The target is the retrotransposon gag domain-containing protein of Oryza meyeriana var. granulata.

Target sequence: MRMMMQQLQNQQQQPPPQLQGPVHALPPQSKMFEFLRTKPPIFKGLDTPLDAEDWMRTMECKLEITQCTDREKVRFTVQQLEGAALDWYENLKGGLDDPEALTFEEFRTAF

Starting binder: SPPVLSPEQIRRKVRSQALDSYGPLFVLAEEARNPENRPALRAALEELIRRTKSEKFRRYYERLLEELRAQ

The two are predicted to dock like this:
């Protein structure tokens, strides 16, 4: 049961010096690919067994893991909507003066 | 990190997935962990955009292609 933490310290393989932190220093790659790798769930509104609150909580967790900006959070969340849920969003968007200014908090509140 | 794959290898992996499903997206997302696969990913996305009959998946493919071009 003993963790060999002291042995890990003795095996101090220097990480590559050019990377001070994790290997995830390639942010220009794509936040959308990183988000997709979390396998985000789809929300249909009427056809899915997922509770809307549980779905939104799951989405928030996955968006936080990928360190999404506010605009990315709205964009990626909308991409997971289908059916009646997507229709709801299209209706919401049609009523906005500037859909690109919609914050994630405002999106969640309308959800 | 996944190995560098040729455009043909990535195209084959993508084509093994059902069209207009999340399968191609998950393949692309995994192979994108290696930035040397970017040219092959662009080619696969362009083919998916040509083949797709789903507006939802077309939107996904187009946004991914857009992100690849911004880099």
């Amino acid at each position: 049961m003993r963790m060999m933490m002291q042995q890990l310290q003795n095996q101090q393989q220097q990480p590559p010096p050019q990377l001070q932190g994790p290997v995830h220093a390639l942010p220009p790659q794509s936040k959308m690919f990183e988000f997709l790798r979390t396998k985000p769930p789809i929300f249909k509104g009427l056809d899915t067994p997922l509770d809307a609150e549980d779905w939104m909580r799951t989405m928030e967790c996955k968006l936080e893991i990928t360190q999404c900006t506010d605009r990315e959070k709205v964009r990626f969340t909308v991409q997971q909507l289908e059916g009646a849920a997507l229709d709801w969003y299209e209706n919401l968007k049609g009523g906005l003066d500037d859909p690109e200014a919609l914050t994630f908090e405002e999106f969640r509140t309308a959800f | 990190s996944p190995p560098v794959l040729s455009p043909e290898q990535i195209r084959r992996k993508v084509r093994s997935q059902a069209l207009d499903s999340y399968g191609p997206l998950f393949v692309l997302a995994e192979e994108a962990r290696n930035p040397e696969n970017r040219p092959a990913l662009r080619a696969a996305l362009e083919e998916l955009i040509r083949r797709t009959k789903s507006e939802k998946f077309r939107r996904y493919y187009e946004r991914l292609l857009e992100e690849l071009r911004a880099q």

All structures here are computed predictions, and each outcome is an assessment of the predicted interface, not a measurement.

## Lysine at 64

The starting binder is the first baseline, meaning the best design so far. What happens with L64→K, where the fourth helix packs a leucine against the target's M32, F33 and L36?

The modelled interface deteriorates sharply, and the mutant has no reliable placement on the target. Those target side chains are hydrophobic, so burying a charged lysine among them is probably costly.

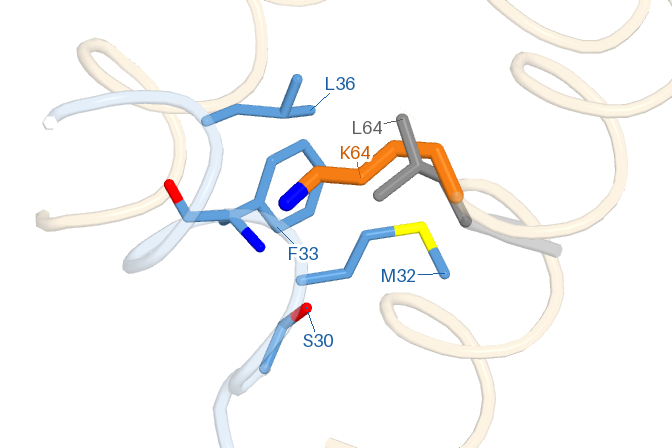
L64→K laid onto the baseline's pose near M32, F33 and L36, with the old side chain gray, the new one orange and target residues blue. These views use one predicted model apiece and draw its polar contacts as dashes; a bond that most other predictions lack is treated as absent in the text.

## Isoleucine at 67

In the same helix, E67 hydrogen-bonds to the target's S30 and rests against M32. How does E67→I fare?

The modelled interface is essentially unchanged, so the baseline stays. Isoleucine packs against the target's S30, M32 and F33 but cannot make the hydrogen bond. The added packing and lost bond may roughly cancel.

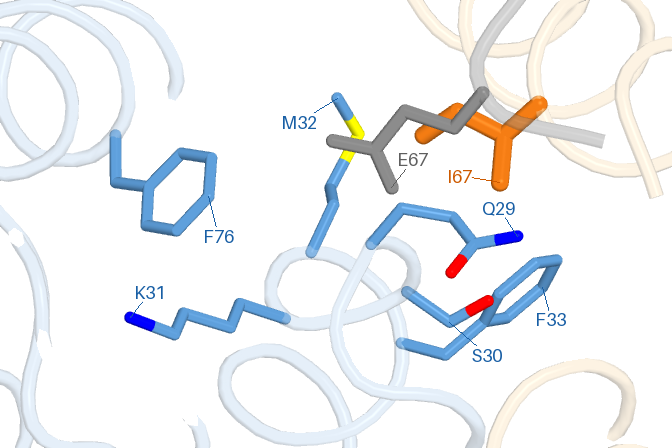
E67→I with the target's S30, M32 and F33.

## Tyrosine at 35

P35, in the binder's third helix, only grazes the target's L26 and Q29. What does P35→Y do?

It makes the modelled interface deteriorate severely, leaving no dependable pose. Such light contacts do not explain this. Proline restricts the backbone and often suits the start of a helix, so the binder's own shape may depend on it.

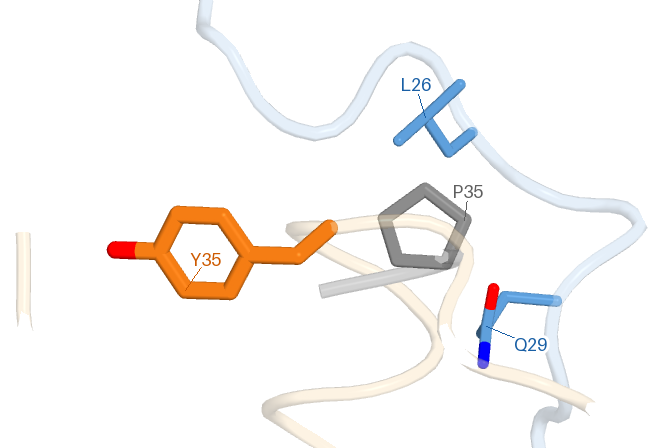
P35→Y laid onto the baseline's pose near the target's L26 and Q29.

## Glutamine at 28

What comes of L28→Q, at a second-helix leucine that just brushes the target's F33?

A large deterioration of the modelled interface follows, and the binder's position becomes uncertain. The faint target contact hardly accounts for it. Leucine may help hold the binder's helices together, a job that polar glutamine would do poorly.

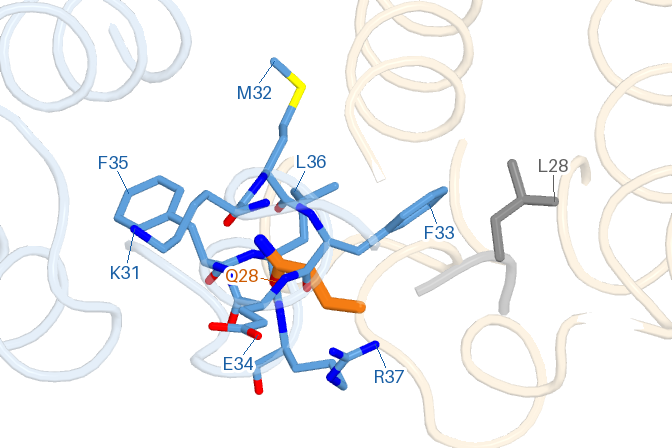
L28→Q laid onto the baseline's pose beside the target's F33 and neighbouring residues.

## Alanine at 28

And L28→A, which puts a small nonpolar side chain at that same spot near the target's F33?

Again the modelled interface deteriorates badly, with no trustworthy pose. Alanine favors helices and adds no polar group, so the pair of mutants suggests that leucine's hydrophobic bulk matters, perhaps within the binder itself.

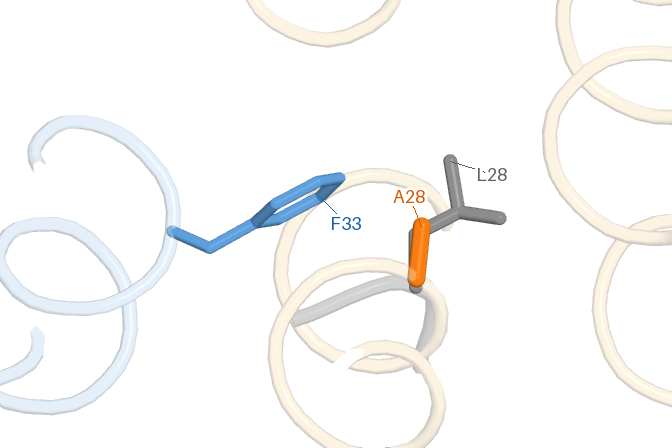
L28→A laid onto the baseline's pose near the target's F33.

## Glutamine at 64

L64→Q puts an uncharged amide where leucine meets the target's M32, F33 and L36. How does that turn out?

The modelled interface deteriorates greatly, and no convincing complex emerges. Since lysine and glutamine fare alike, charge alone is unlikely to be the problem. This patch appears to need a nonpolar partner.

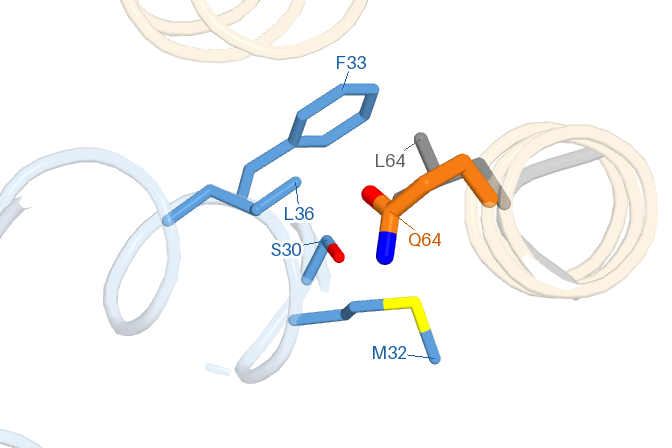
L64→Q laid onto the baseline's pose by the target's M32, F33 and L36.

## Valine at 56

K56, early in the fourth helix, lies against the target's E82 and forms a salt bridge with it. What is the effect of K56→V?

The modelled interface improves greatly, and this mutant becomes the baseline. V56 packs against the target's I42, Q80 and E82, with a backbone hydrogen bond to E82. The binder also shifts: its Y22 gains packing on the target's L36 and K39, and its F26 on R37. Binder A29 loses its backbone bond to R37, A32 leaves the target's F33, and R33 no longer has its positive charge near that of R37.

An exposed salt bridge is often worth little, because water competes for both charges. Compact, nonpolar valine probably allows a closer fit, though its own contacts cannot be separated from the benefits of the shift.

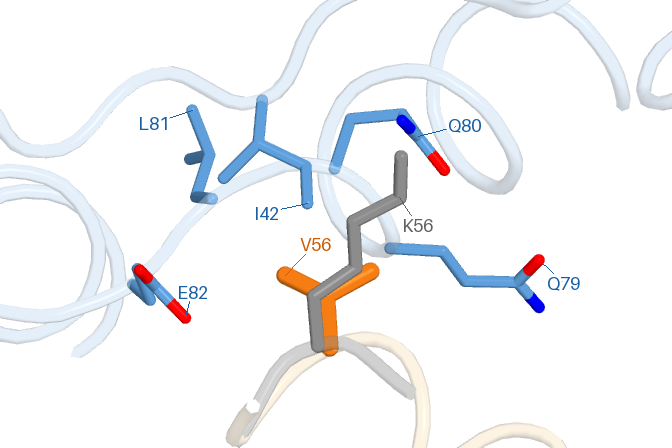
K56→V with the old binder laid onto the new pose, beside the target's I42, Q80 and E82.

## Isoleucine at 59

With V56 in place, the fourth helix's R59 hydrogen-bonds to the target backbone at Q79 and L81. Where does R59→I lead?

To a steep deterioration of the modelled interface. I59 scarcely reaches Q79, the pose moves, and binder Y60 loses its packing on the target's Q80. Arginine's long side chain can donate hydrogen bonds to backbone carbonyls, and isoleucine's cannot, so an anchor is probably lost.

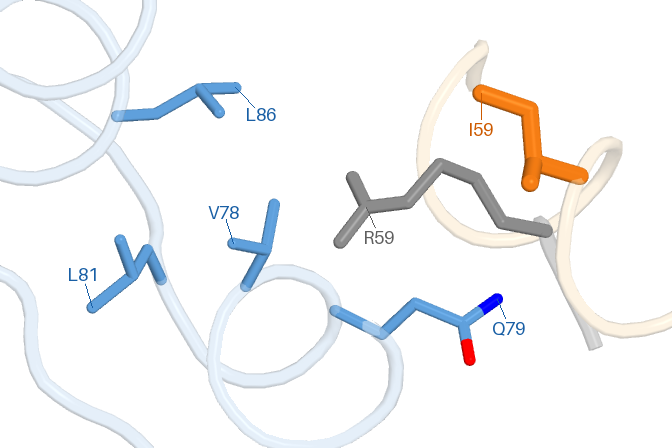
R59→I near the target's V78, Q79, L81 and L86.

## Histidine at 54

S54 sits in the loop before the fourth helix, in faint contact with the target's I42 and E82. What does S54→H change?

The modelled interface holds about steady, and the edit is not kept. H54 packs on I42 and hydrogen-bonds to E82, but the binder loses the packing of A29 on the target's P28 and of Y60 on Q80. Local gains may be offset by these losses elsewhere.

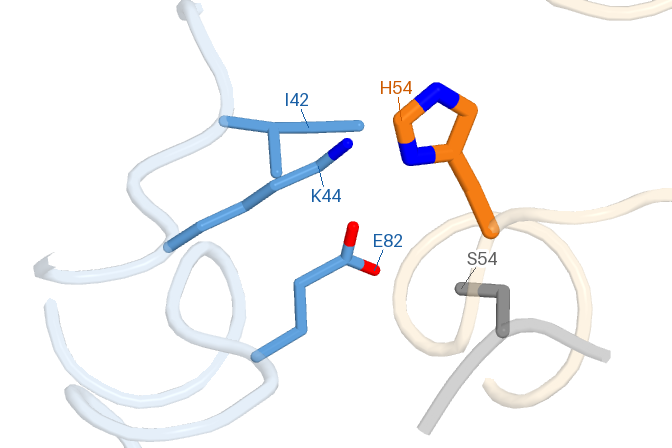
S54→H with the target's I42, K44 and E82.

## Tryptophan at 55

At the start of the fourth helix, E55 packs against the target's E82 and makes a backbone hydrogen bond to it, bringing their negative charges close. How does E55→W do?

The modelled interface deteriorates heavily, and the mutant cannot be placed with confidence. The edit removes the like-charge pairing, but tryptophan's large, rigid rings may be hard to accommodate beside this target loop.

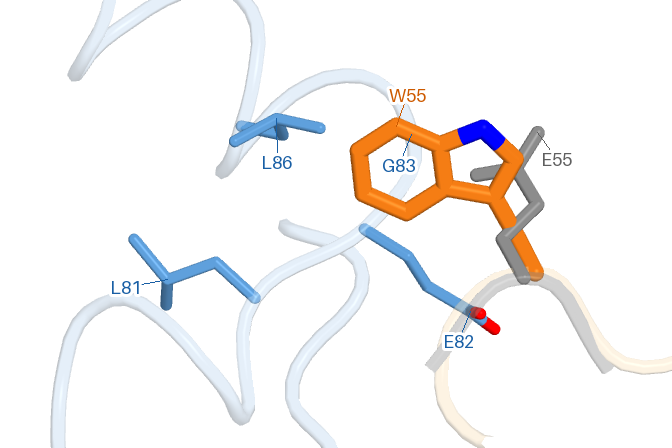
E55→W laid onto the baseline's pose near the target's L81, E82, G83 and L86.

## Lysine at 60

Y60, in the fourth helix, packs on the target's M32, L36, Q79 and Q80 and hydrogen-bonds to Q80. What follows from Y60→K?

The deterioration of the modelled interface is large. K60 offers only a hydrogen bond to the backbone of Q79. The binder slides, regaining some of its starting contacts while its Y22 and F26 come off the target's L36. A flexible, charged chain seems a poor substitute for a ring that covers nonpolar surface and presents a hydroxyl.

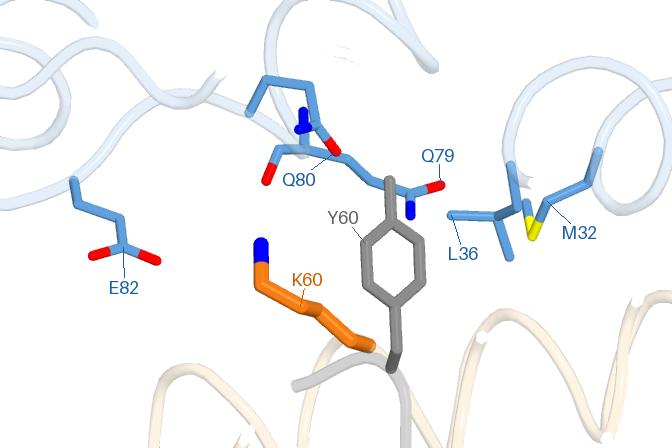
Y60→K with the target's M32, L36, Q79 and Q80.

## Arginine at 67

In the current pose, binder E67 only skims the target's L26. What about E67→R?

This edit makes the modelled interface deteriorate sharply, with no credible pose. The slight contact offers no explanation. Isoleucine is tolerated here in the starting design, so arginine's length or positive charge may be at fault, although the baselines differ.

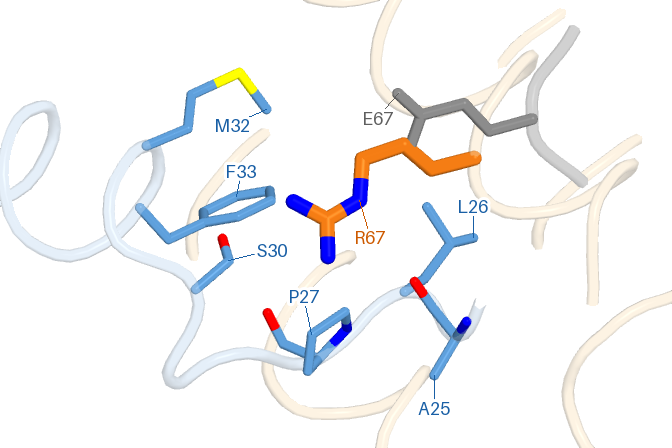
E67→R laid onto the baseline's pose near the target's A25, L26 and P27.

## Threonine at 60

Y60→T keeps a hydroxyl but drops the ring that lies against the target's M32, L36, Q79 and Q80. What is the result?

The modelled interface deteriorates by a wide margin. T60 still touches L36 and hydrogen-bonds to Q79, but it loses M32 and Q80. As the pose shifts, binder L25 and L64 gain some packing, while Y22 and F26 again leave the target's L36. Together with lysine, this suggests that a hydrogen bond cannot replace tyrosine's broad packing.

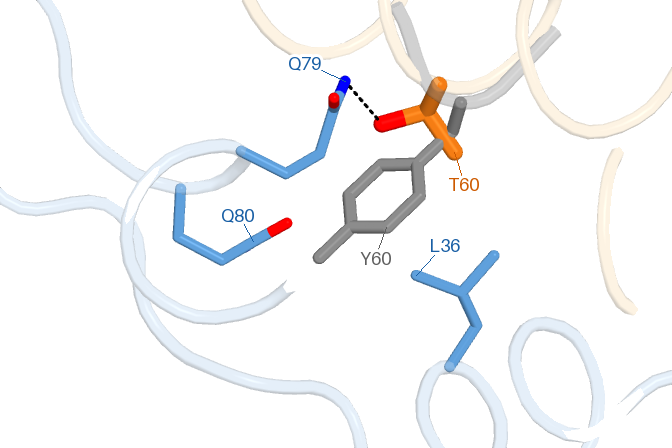
Y60→T with the old binder laid onto the new pose, by the target's L36, Q79 and Q80.

## Histidine at 59

R59→H places another hydrogen-bond donor where arginine meets the target backbone at Q79 and L81. How does it compare?

The modelled interface deteriorates drastically, and the prediction settles on no firm pose. Histidine is shorter and usually uncharged. Like isoleucine, it probably cannot span the distance to those backbone groups.

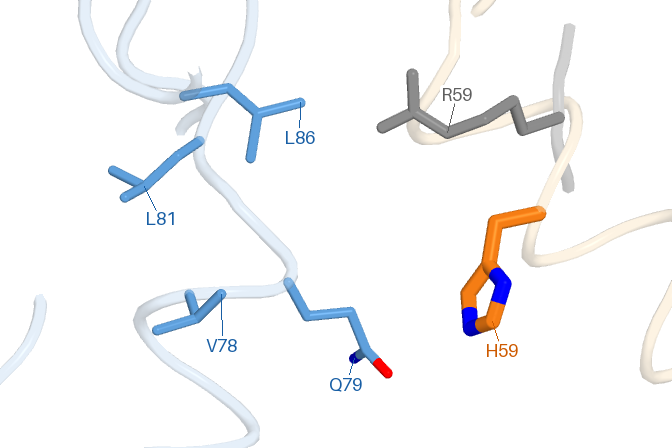
R59→H near the target's V78, Q79, L81 and L86.

## Histidine at 25

In the baseline, the second helix's L25 rests on the target's F33. What happens with L25→H?

A major deterioration leaves the modelled interface without a dependable arrangement. Histidine is aromatic, but its ring is polar and likely suits this hydrophobic surface less well than leucine does.

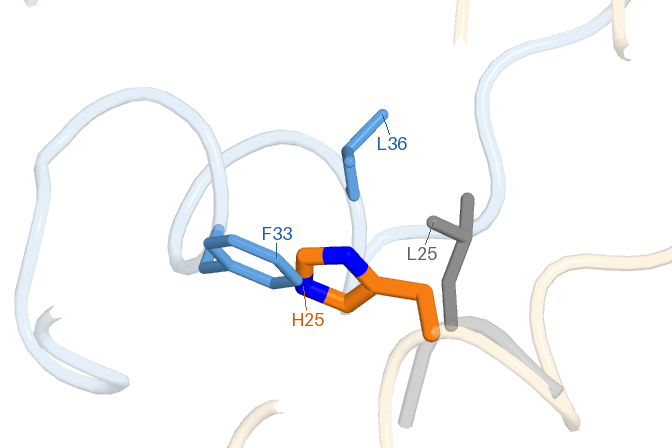
L25→H laid onto the baseline's pose near the target's F33 and L36.

## Tryptophan at 26

The neighbouring F26 lies against the target's L36, R37 and K39. What does a larger aromatic, F26→W, bring?

The modelled interface deteriorates strongly. W26 keeps the K39 contact and hydrogen-bonds to the backbone of L36, but no longer packs on L36 or R37. The binder moves, and despite some new contacts its Y22 loses the target's K39 and P40, including a hydrogen bond to the P40 backbone. The bigger ring seems to force a fit that costs its neighbour.

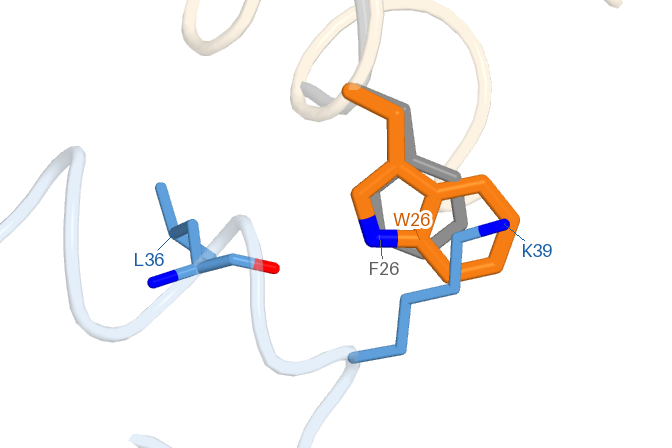
F26→W with the old binder laid onto the new pose, next to the target's L36 and K39.

## Methionine at 55

Binder E55 still has its packing, backbone hydrogen bond and like-charge pairing with the target's E82. How does E55→M fare?

The modelled interface clearly improves, and the edit joins V56 in the baseline. M55 itself hardly touches E82. Farther away, binder A29 moves from the target's P28 to P27, while binder R38 and E67 gain hydrogen bonds to the target backbone at P27 and L26 respectively.

Relief of charge repulsion is a plausible cause, but tryptophan removes the charge too, so methionine's slimmer, flexible shape probably matters as well. The local contacts do not explain the distant gains.

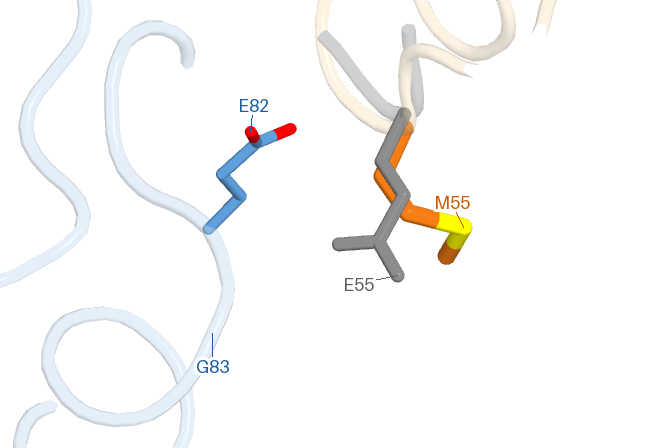
E55→M beside the target's E82 and G83.

## Isoleucine at 22

Y22, in the second helix, packs on the target's L36, K39 and P40 and hydrogen-bonds to Q80 and the P40 backbone. What does Y22→I do?

It causes the modelled interface to deteriorate severely, and the baseline stands. I22 makes only glancing contact with L36. Binder R38 also loses its bond to the target's P27, and L64 comes off the target's A25 and L26. Isoleucine lacks tyrosine's reach and hydroxyl, so hydrophobicity alone appears insufficient here.

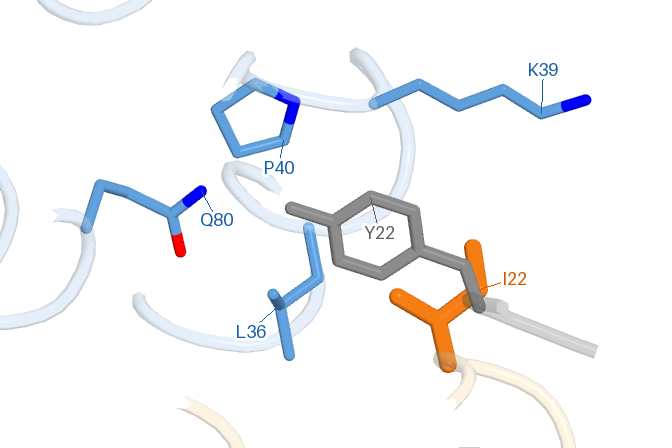
Y22→I with the target's L36, K39, P40 and Q80.

## The resulting design

Which design comes out best overall? It is the one carrying E55→M/K56→V, whose modelled interface is greatly improved over the start and is predicted with confidence.

Final binder: SPPVLSPEQIRRKVRSQALDSYGPLFVLAEEARNPENRPALRAALEELIRRTKSMVFRRYYERLLEELRAQ

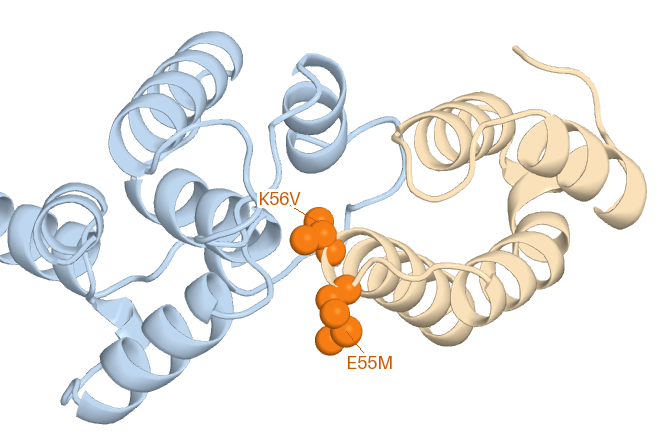
The whole final complex, with the target pale blue, the binder pale orange and the side chains changed from the start as orange spheres.

## What the target wants

What should a binder offer this surface? The predictions favor nonpolar and aromatic cover over the target's M32, F33 and L36. That means leucines at binder positions 25 and 64, phenylalanine at 26, and tyrosines at 22 and 60, whose rings pack while also hydrogen-bonding to the target's Q80.

Around the target's I42 and its Q79 to E82 stretch, they favor a compact hydrophobic residue such as valine at binder position 56, a flexible, uncharged one such as methionine at 55, and arginine at 59 to reach the backbone. Binder R38 and E67 add backbone hydrogen bonds along the target's A25 to P27 loop, although R38 is untested.

The predictions argue against polar replacements at 25 or 64, tryptophan at 26 or 55, arginine at 67, and trading the tyrosines or R59 for the smaller or non-aromatic side chains tried here. They also favor keeping binder L28 and P35, which may support the fold despite their slight contact with the target.